Mutating a nanobody against a membrane-bound proton-translocating pyrophosphatase

The target, a membrane-bound proton-translocating pyrophosphatase from Oceanicaulis (possibly one domain of it): MREFGEDETCPRNVDVPSIVVPVESHHYLYGYAFVTPRICLARGVSETRFIERLHFMVDVMVRSAHRHPFHMDDQGVIDREATREVLLSALGEVVDPAQIERLDLLGSDIRPMN

The starting nanobody, numbered sequentially along its chain: EVQLVESGGGLVQPGGSLRLSCTASGMTYRILFMGWYRQAPGNQRELAATINKFGITRYADSVKGRFTISRDKNTVYLQMNSLKPEDTAVYYCHLFPIVGDDLGPNYWGQGTQVTVSS

Modelled complex:
């Protein structure tokens, strides 16, 4: 019997602690997003060895998001594809990008400056 | 389909230089990473150098200061200076693309042999 989630999710994954990153709208800081990145590991990658670099991964993703803030349109929608690209590109600065199968963004919550 | 065409490998004496190149073609995509991995006999394939979509590079400790990765559009280069016998390996081109709105699979070249020997 095949259950949902086991083959459709990333069974070997690392959840990065929630990070706070800037969100822009029309060239101004709109607010901040709270996101939990989930890294799906490629086959044969040691979770234990990968997690050893977790604090470097958090640091580089936050710093990269300041250089390339998330963008929100007039409808209040964040460009999720571009956001994943920013975070994945940053991860490759501190881990071997071939070790990553996918990056998922879990439970993002946006808080405006007010 | 993506095709990775590698060139530049060969036999060189210690202290010599080689320049590897790899051109990605065959489909419309955006590049997230391009890079070079290497595998010596009996070892696992390891990262030598990678460059992301923003031009940020990362190097293995064993090649820092001697190897330089660069990219021009769909072509990635690896300038290898001060080559040592321990650099002997098959060097594989790597592409991690964005295809449409989704992450594409990792693509690998067939490899080019670099041999550093007297």
């Amino acid at each position: 019997m095949r259950e949902f989630g086991e083959d459709e999710t990333c069974p070997r994954n690392v959840d990065v602690p929630s990070i706070v990153v800037p969100v822009e709208s029309h060239h101004y800081l709109y607010g901040y997003a709270f996101v939990t990145p989930r890294i799906c590991l490629a086959r044969g990658v040691s979770e234990t060895r990968f997690i050893e670099r977790l604090h470097f991964m958090v640091d580089v993703m936050v710093r990269s998001a300041h250089r390339h803030p998330f963008h929100m349109d007039d409808q209040g929608v964040i460009d999720r594809e571009a956001t994943r690209e920013v975070l994945l590109s940053a991860l490759g600065e501190v881990v071997d990008p071939a070790q990553i199968e996918r990056l998922d963004l879990l439970g993002s919550d946006i808080r405006p400056m007010n | 389909e993506v095709q990775l065409v590698e060139s530049g490998g060969g036999l060189v004496q210690p202290g010599g230089s080689l320049r590897l190149s790899c051109t990605a073609s065959g489909m419309t995509y955006r590049i997230l990473f391009m890079g070079w991995y290497r595998q010596a006999p009996g070892n696992q394939r390891e990262l030598a150098a990678t460059i992301n979509k923003f031009g940020i590079t990362r190097y293995a400790d064993s090649v820092k200061g001697r190897f330089t990765i660069s990219r021009d559009k769909n072509t990635v280069y690896l300038q290898m200076n001060s080559l040592k016998p321990e650099d002997t390996a098959v060097y594989y081109c790597h592409l991690f693309p964005i295809v449409g709105d989704d992450l594409g699979p990792n693509y690998w070249g067939q490899g080019t042999q670099v041999t550093v020997s007297s």

All structures and effects on binding described here come from computation, not experiment.

Nanobody Ile98, in CDR3, packs against target Glu85. What does Ile98 to Leu do? It is predicted to weaken binding greatly, so the starting design remains the parent. The mutant has no reliable pose, leaving no contacts to explain why moving a side-chain branch matters so much.

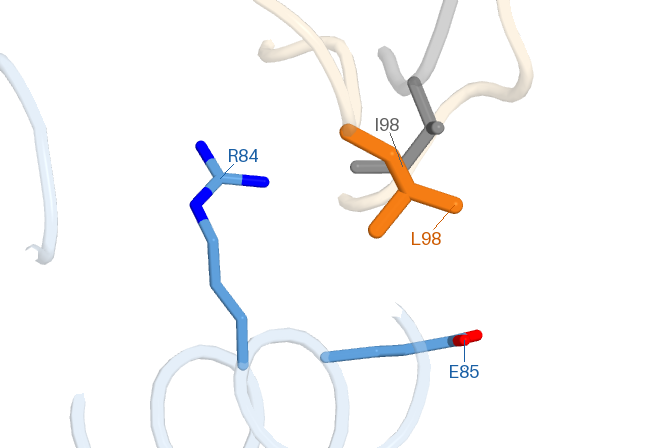
Ile98 to Leu near target Arg84 and Glu85, with the old side chain gray, the new one orange and target residues blue. Each close-up shows one of several predicted models, with close polar atoms joined by dashes; the text counts only contacts that most of the models share.

In CDR3, Leu103 lies against target Leu88 and Arg102, while Asn106 grazes target Ala98 and Ile100. How do Leu103 to Phe and Asn106 to Met fare together? The pair is predicted to be severely damaging and is dropped. The complex cannot be modelled with confidence, and neither mutation can be blamed individually.

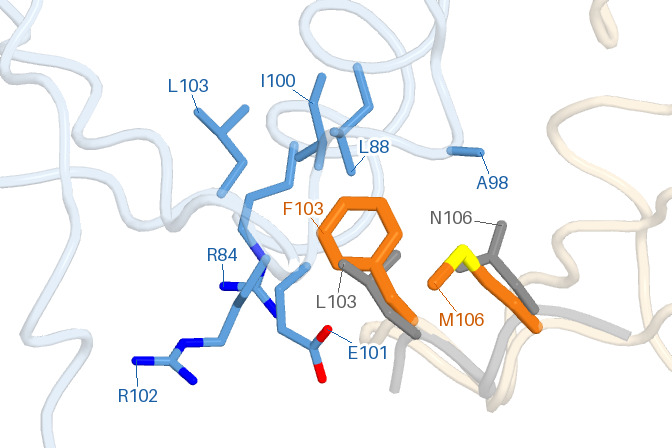
Leu103 to Phe and Asn106 to Met, overlaid on the parent's pose near target Leu88, Ala98, Ile100 and Arg102.

Arg30 in CDR1 forms a salt bridge with target Glu85. What follows from Arg30 to Pro? This is expected to reduce affinity sharply, and the parent stays. No dependable pose emerges. Proline cannot form the salt bridge and restricts the backbone, either of which could be responsible.

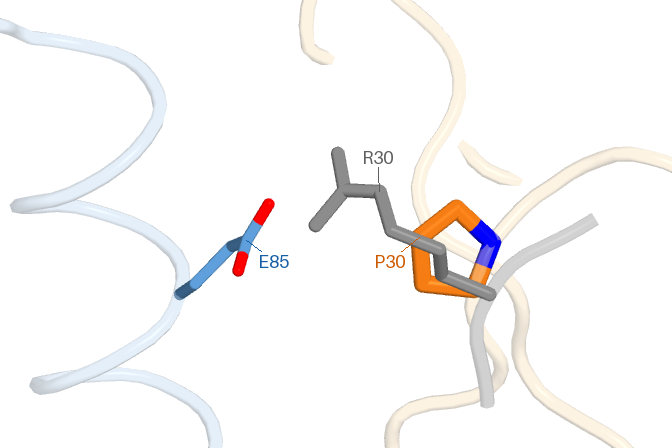
Arg30 to Pro beside target Glu85.

Phe33 in CDR1 rests on target Leu88, Ser89, Gly92 and Pro97, and Phe54 in CDR2 on target His68, Val86 and Ser89. What about Phe33 to Tyr with Phe54 to Asn? The combination is predicted to be tolerated, without displacing the parent. Tyr33 hydrogen-bonds to the backbone of target Ser89 and Gly92 but leaves Leu88. Asn54 finds no stable partner, and nanobody Asn52 loses target Ser89. Gains and losses may roughly cancel.

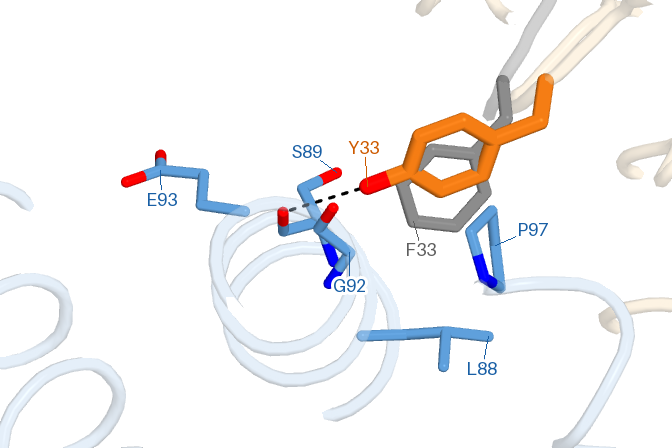
Phe33 to Tyr among target Leu88, Ser89, Gly92 and Pro97.

What if Phe33 to Tyr, on that same patch, accompanies Arg30 to Asn, at the salt bridge to target Glu85? Binding is predicted to weaken greatly, and the mutant, which has no reliable pose, is set aside. Since Tyr33 was accommodated in the previous pairing, suspicion falls on losing Arg30's positive charge, though that is not isolated here.

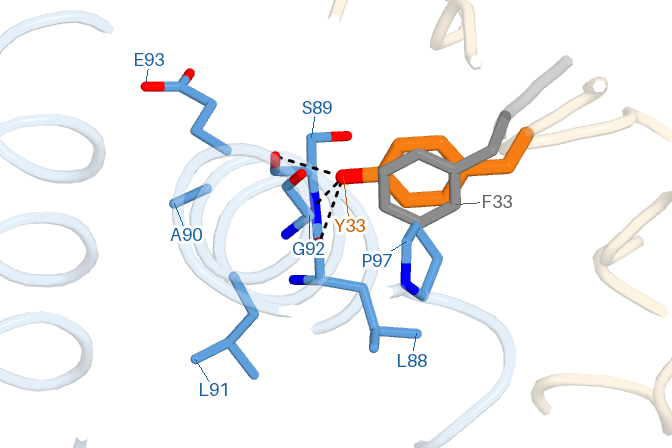
Phe33 to Tyr near target Leu88, Ser89, Gly92 and Pro97.

Asp101 in CDR3 only skims target Glu81 and Arg84, while Phe33 covers the patch from target Leu88 to Pro97. How does Phe33 to Ala with Asp101 to Tyr turn out? A steep drop in affinity is expected, so neither is kept. The binding arrangement is uncertain. Alanine would probably leave the ring's space unfilled, but Tyr101 may also contribute.

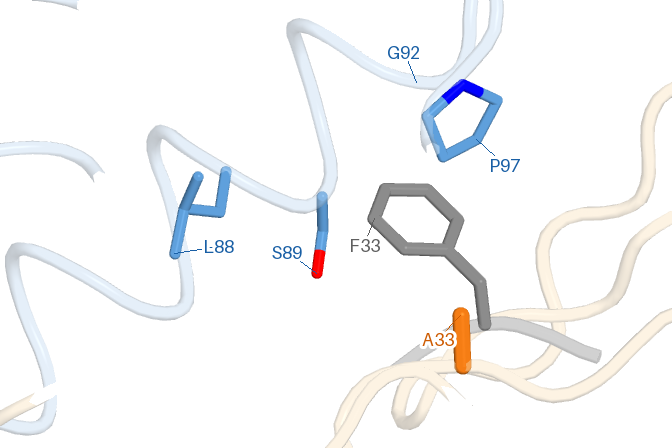
Phe33 to Ala facing target Leu88, Ser89, Gly92 and Pro97.

Phe96 in CDR3 hardly reaches target Pro97 and Ile100, and Leu103 contacts target Leu88 and Arg102. What comes of Phe96 to Arg with Leu103 to Phe? They are predicted to strengthen binding greatly, and this mutant becomes the parent. Arg96 hydrogen-bonds to the backbone of target Pro97, Ile100 and Glu101. Phe103 keeps the leucine's partners and adds target Ile100 and Glu101, while nanobody His94 and Asn106 engage target Ala98. Arginine's long reach and hydrogen-bond donors probably suit exposed backbone carbonyls, and the larger ring covers more surface, but their contributions cannot be separated.

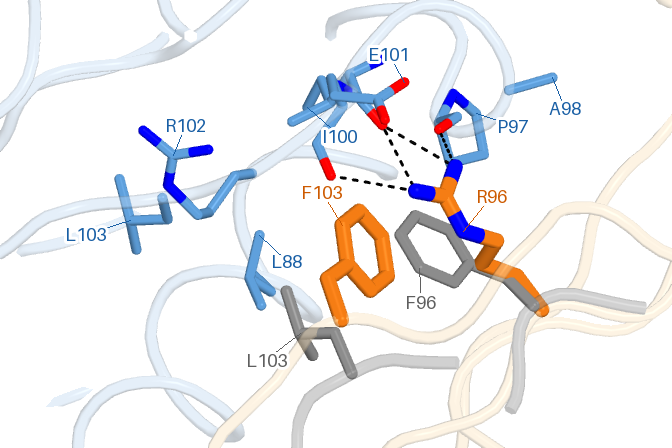
Phe96 to Arg and Leu103 to Phe against target Leu88, Pro97, Ile100, Glu101 and Arg102.

Phe103 now spans target Leu88, Ile100, Glu101 and Arg102, and Phe33 still covers its patch. What is the effect of Phe33 to Val with Phe103 to Met? It is predicted to be highly damaging, and both rings stay. Val33 retains only target Pro97, and Met103 only target Leu88 and Ile100. Reduced packing is the likely cost, despite some new contacts elsewhere.

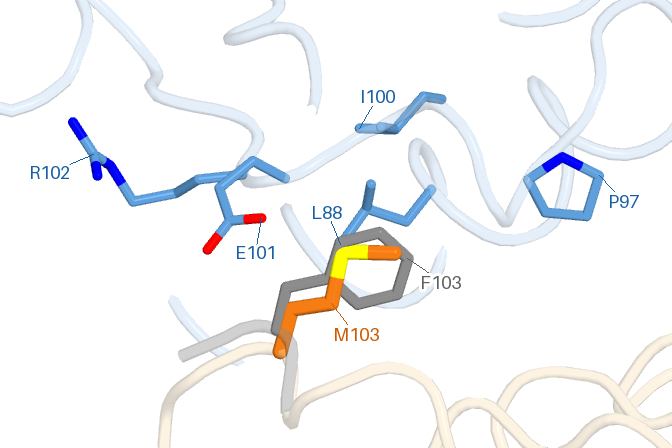
Phe103 to Met near target Leu88, Ile100, Glu101 and Arg102.

Leu32 in CDR1 packs on target Glu85 and Leu88, sharing the latter with Phe33. How does the nanobody respond to Leu32 to Gln with Phe33 to Tyr? Affinity is expected to fall markedly, so the parent stands. Yet Gln32 hydrogen-bonds to target Ser89 and the Glu85 backbone, and Tyr33 to the backbone of target Leu88, Ser89 and Gly92. These contacts do not explain the loss, although burying polar groups can cost more than their hydrogen bonds repay.

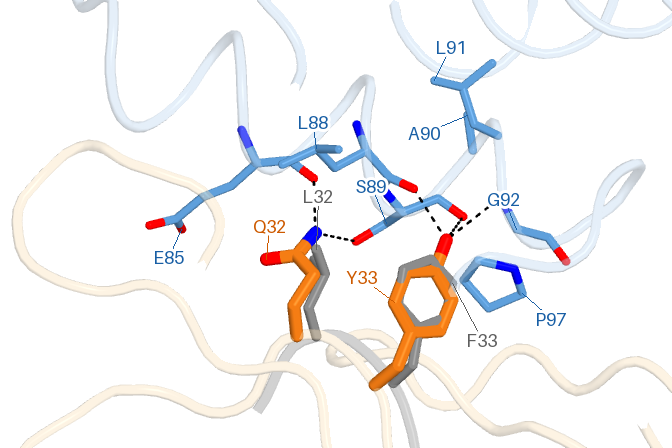
Leu32 to Gln and Phe33 to Tyr beside target Glu85, Leu88, Ser89 and Gly92.

Gly100 in CDR3 brushes target Glu81. What happens when Gly100 to Thr joins Phe33 to Asn, on the patch around target Gly92? The mutant is predicted to bind far more weakly and is discarded. No trustworthy pose is found. Asparagine may be too small and polar to replace the ring, or the loop may need glycine's flexibility.

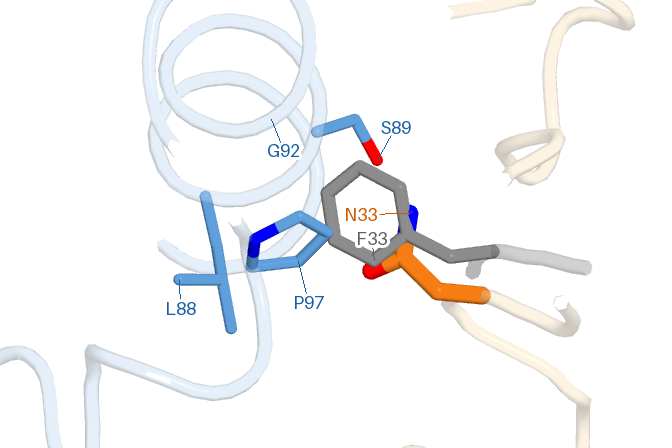
Phe33 to Asn near target Leu88, Ser89, Gly92 and Pro97.

In CDR2, Thr50 touches target Pro97, and Phe54 lies on target His68 and Ser89. What do Thr50 to His and Phe54 to Ser bring? They are expected to reduce affinity substantially and are not retained. His50 adds packing and a backbone hydrogen bond at target Gly92, but Ser54 makes no lasting contact. As with Asn54, nanobody Leu32 loses target Glu85, and Asn52 loses its backbone bond to target Ser89. Phe54 may steady its neighbours, though the earlier neutral result shows that losing it need not be decisive.

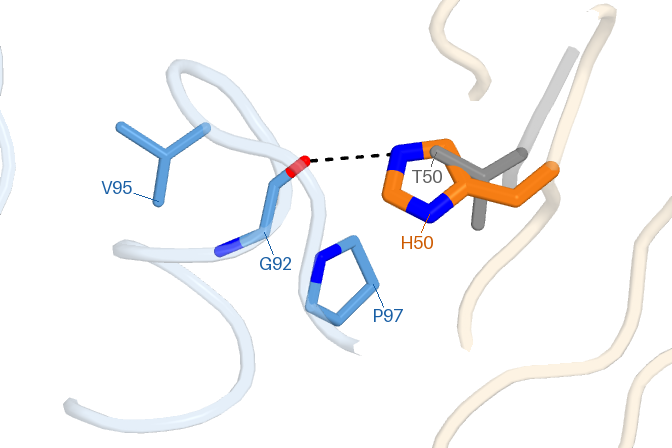
Thr50 to His near target Gly92, Val95 and Pro97.

Ile98 still packs on target Glu85. What does Ile98 to Leu do in the current parent? This time it is predicted to be advantageous, and it is carried forward. Leu98 contacts target Glu81 as well as Glu85, and nanobody Asp101 reaches target Arg80. Perhaps Arg96 and Phe103 hold CDR3 where leucine's shape fits. The same mutation can have opposite predicted effects in different backgrounds.

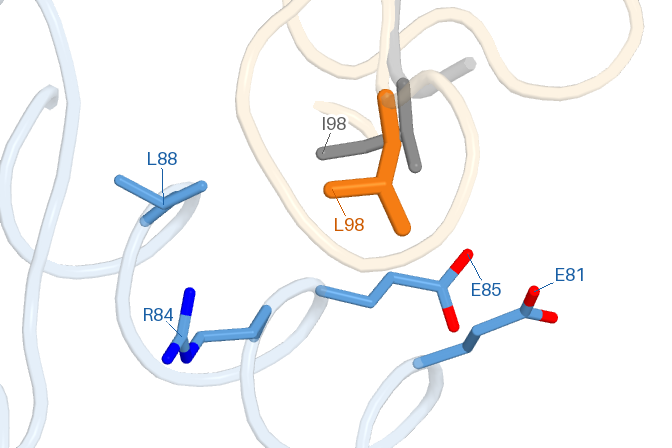
Ile98 to Leu beside target Glu81, Arg84, Glu85 and Leu88.

Asn106 now packs on target Ala98 and hydrogen-bonds to its backbone. What results from Asn106 to Phe? This mutation alone is predicted to weaken binding severely, so Asn106 stays. There is no convincing pose. A phenyl ring cannot make that hydrogen bond and may be too bulky, which would also fit the earlier result involving Met106.

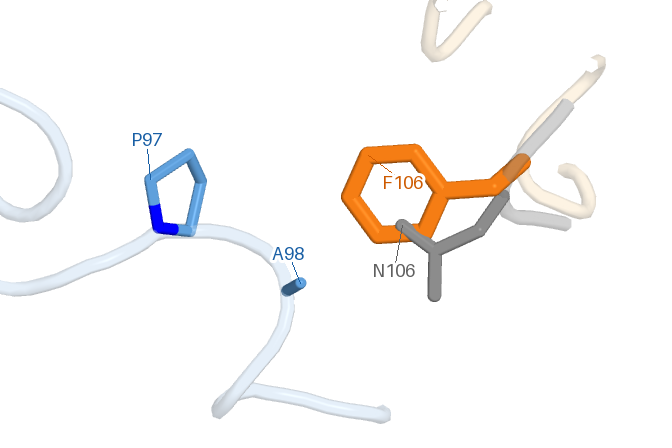
Asn106 to Phe near target Pro97 and Ala98.

Lys53 in CDR2 forms a salt bridge with target Glu85, and Asp102 in CDR3 packs against target Arg102. How do Lys53 to Ser and Asp102 to Arg fare? Together they are expected to enhance affinity, giving a new parent. Ser53 hydrogen-bonds to target Glu85 and Ser89. Nanobody Arg102 forms a salt bridge with target Glu8, although it lies near the like charge of target Arg102. The new bonds may outweigh that repulsion and the lost lysine bridge, but neither mutation is tested alone.

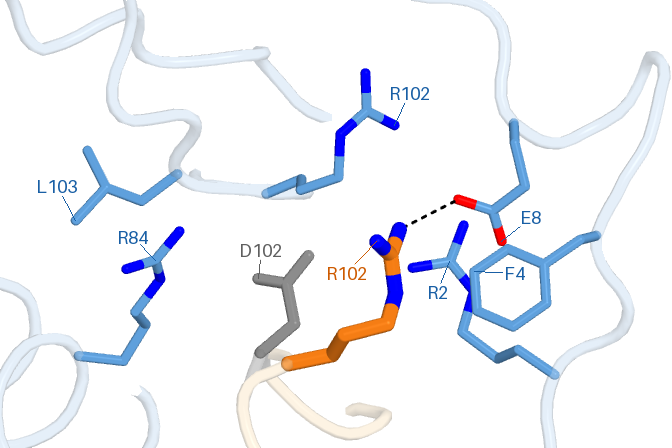
Asp102 to Arg near target Phe4, Glu8 and Arg102.

Phe33 continues to cover target Leu88, Ser89, Gly92 and Pro97. What does Phe33 to Thr do by itself? It is predicted to be very damaging, and the parent is kept. The pose is unreliable, but this isolated change supports the inference that the patch needs a large ring, as the alanine, valine and asparagine mutants hinted.

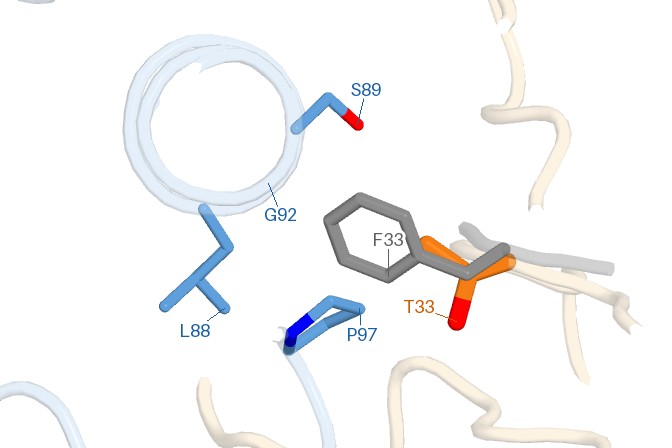
Phe33 to Thr facing target Leu88, Ser89, Gly92 and Pro97.

Ser53 bonds to target Glu85 and Ser89, and Arg96 to the backbone of target Pro97, Ile100 and Glu101. What about Ser53 to Gly with Arg96 to His? A large loss of affinity is expected, and neither is adopted. No pose is well supported. Glycine lacks the hydroxyl and histidine lacks arginine's reach, so either or both may be responsible.

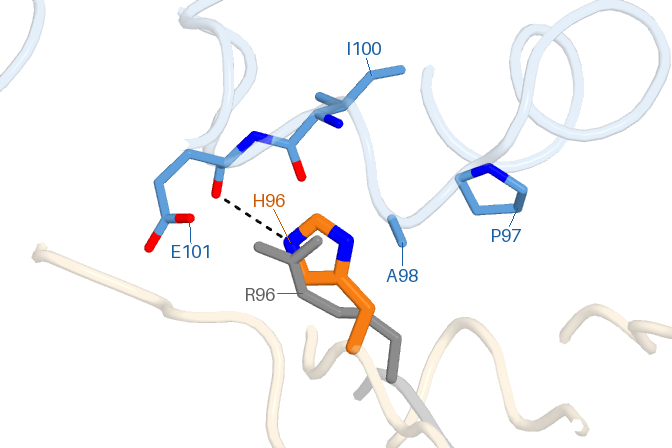
Arg96 to His near target Pro97, Ile100 and Glu101.

The best design overall carries Lys53 to Ser, Phe96 to Arg, Ile98 to Leu, Asp102 to Arg and Leu103 to Phe. Its interface is confidently modelled, and it is predicted to bind far more strongly than the starting nanobody.

Its sequence is: EVQLVESGGGLVQPGGSLRLSCTASGMTYRILFMGWYRQAPGNQRELAATINSFGITRYADSVKGRFTISRDKNTVYLQMNSLKPEDTAVYYCHLRPLVGDRFGPNYWGQGTQVTVSS

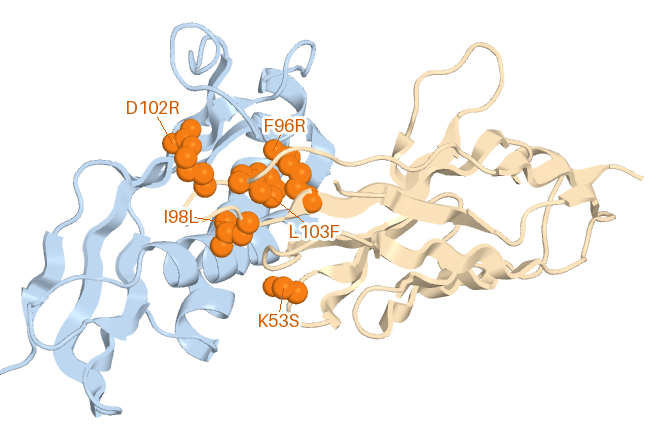
The whole final complex, with the target pale blue, the nanobody pale orange and side chains that differ from the start as orange spheres.

Against this target, the predictions favor nonpolar packing bordered by well-placed polar groups. On the target helix around Leu88, they favor an aromatic ring at nanobody position 33, leucine at 32 and phenylalanine at 103, with Phe54 reaching target His68. Target Glu81 and Glu85 suit a positive charge at nanobody position 30, while Glu85 also accepts a small hydroxyl side chain at 53. The target backbone from Pro97 to Glu101 suits hydrogen-bond donors, long at nanobody position 96 and compact at 106. With Arg96 and Phe103 present, the predictions prefer leucine at 98, and arginine at 102, paired with Ser53, can reach target Glu8.

The predictions argue against small side chains at 33, bulky nonpolar ones at 106 and giving up Arg30. They also caution against trading nonpolar packing for extra hydrogen bonds, or assuming that a mutation behaves alike in every parent.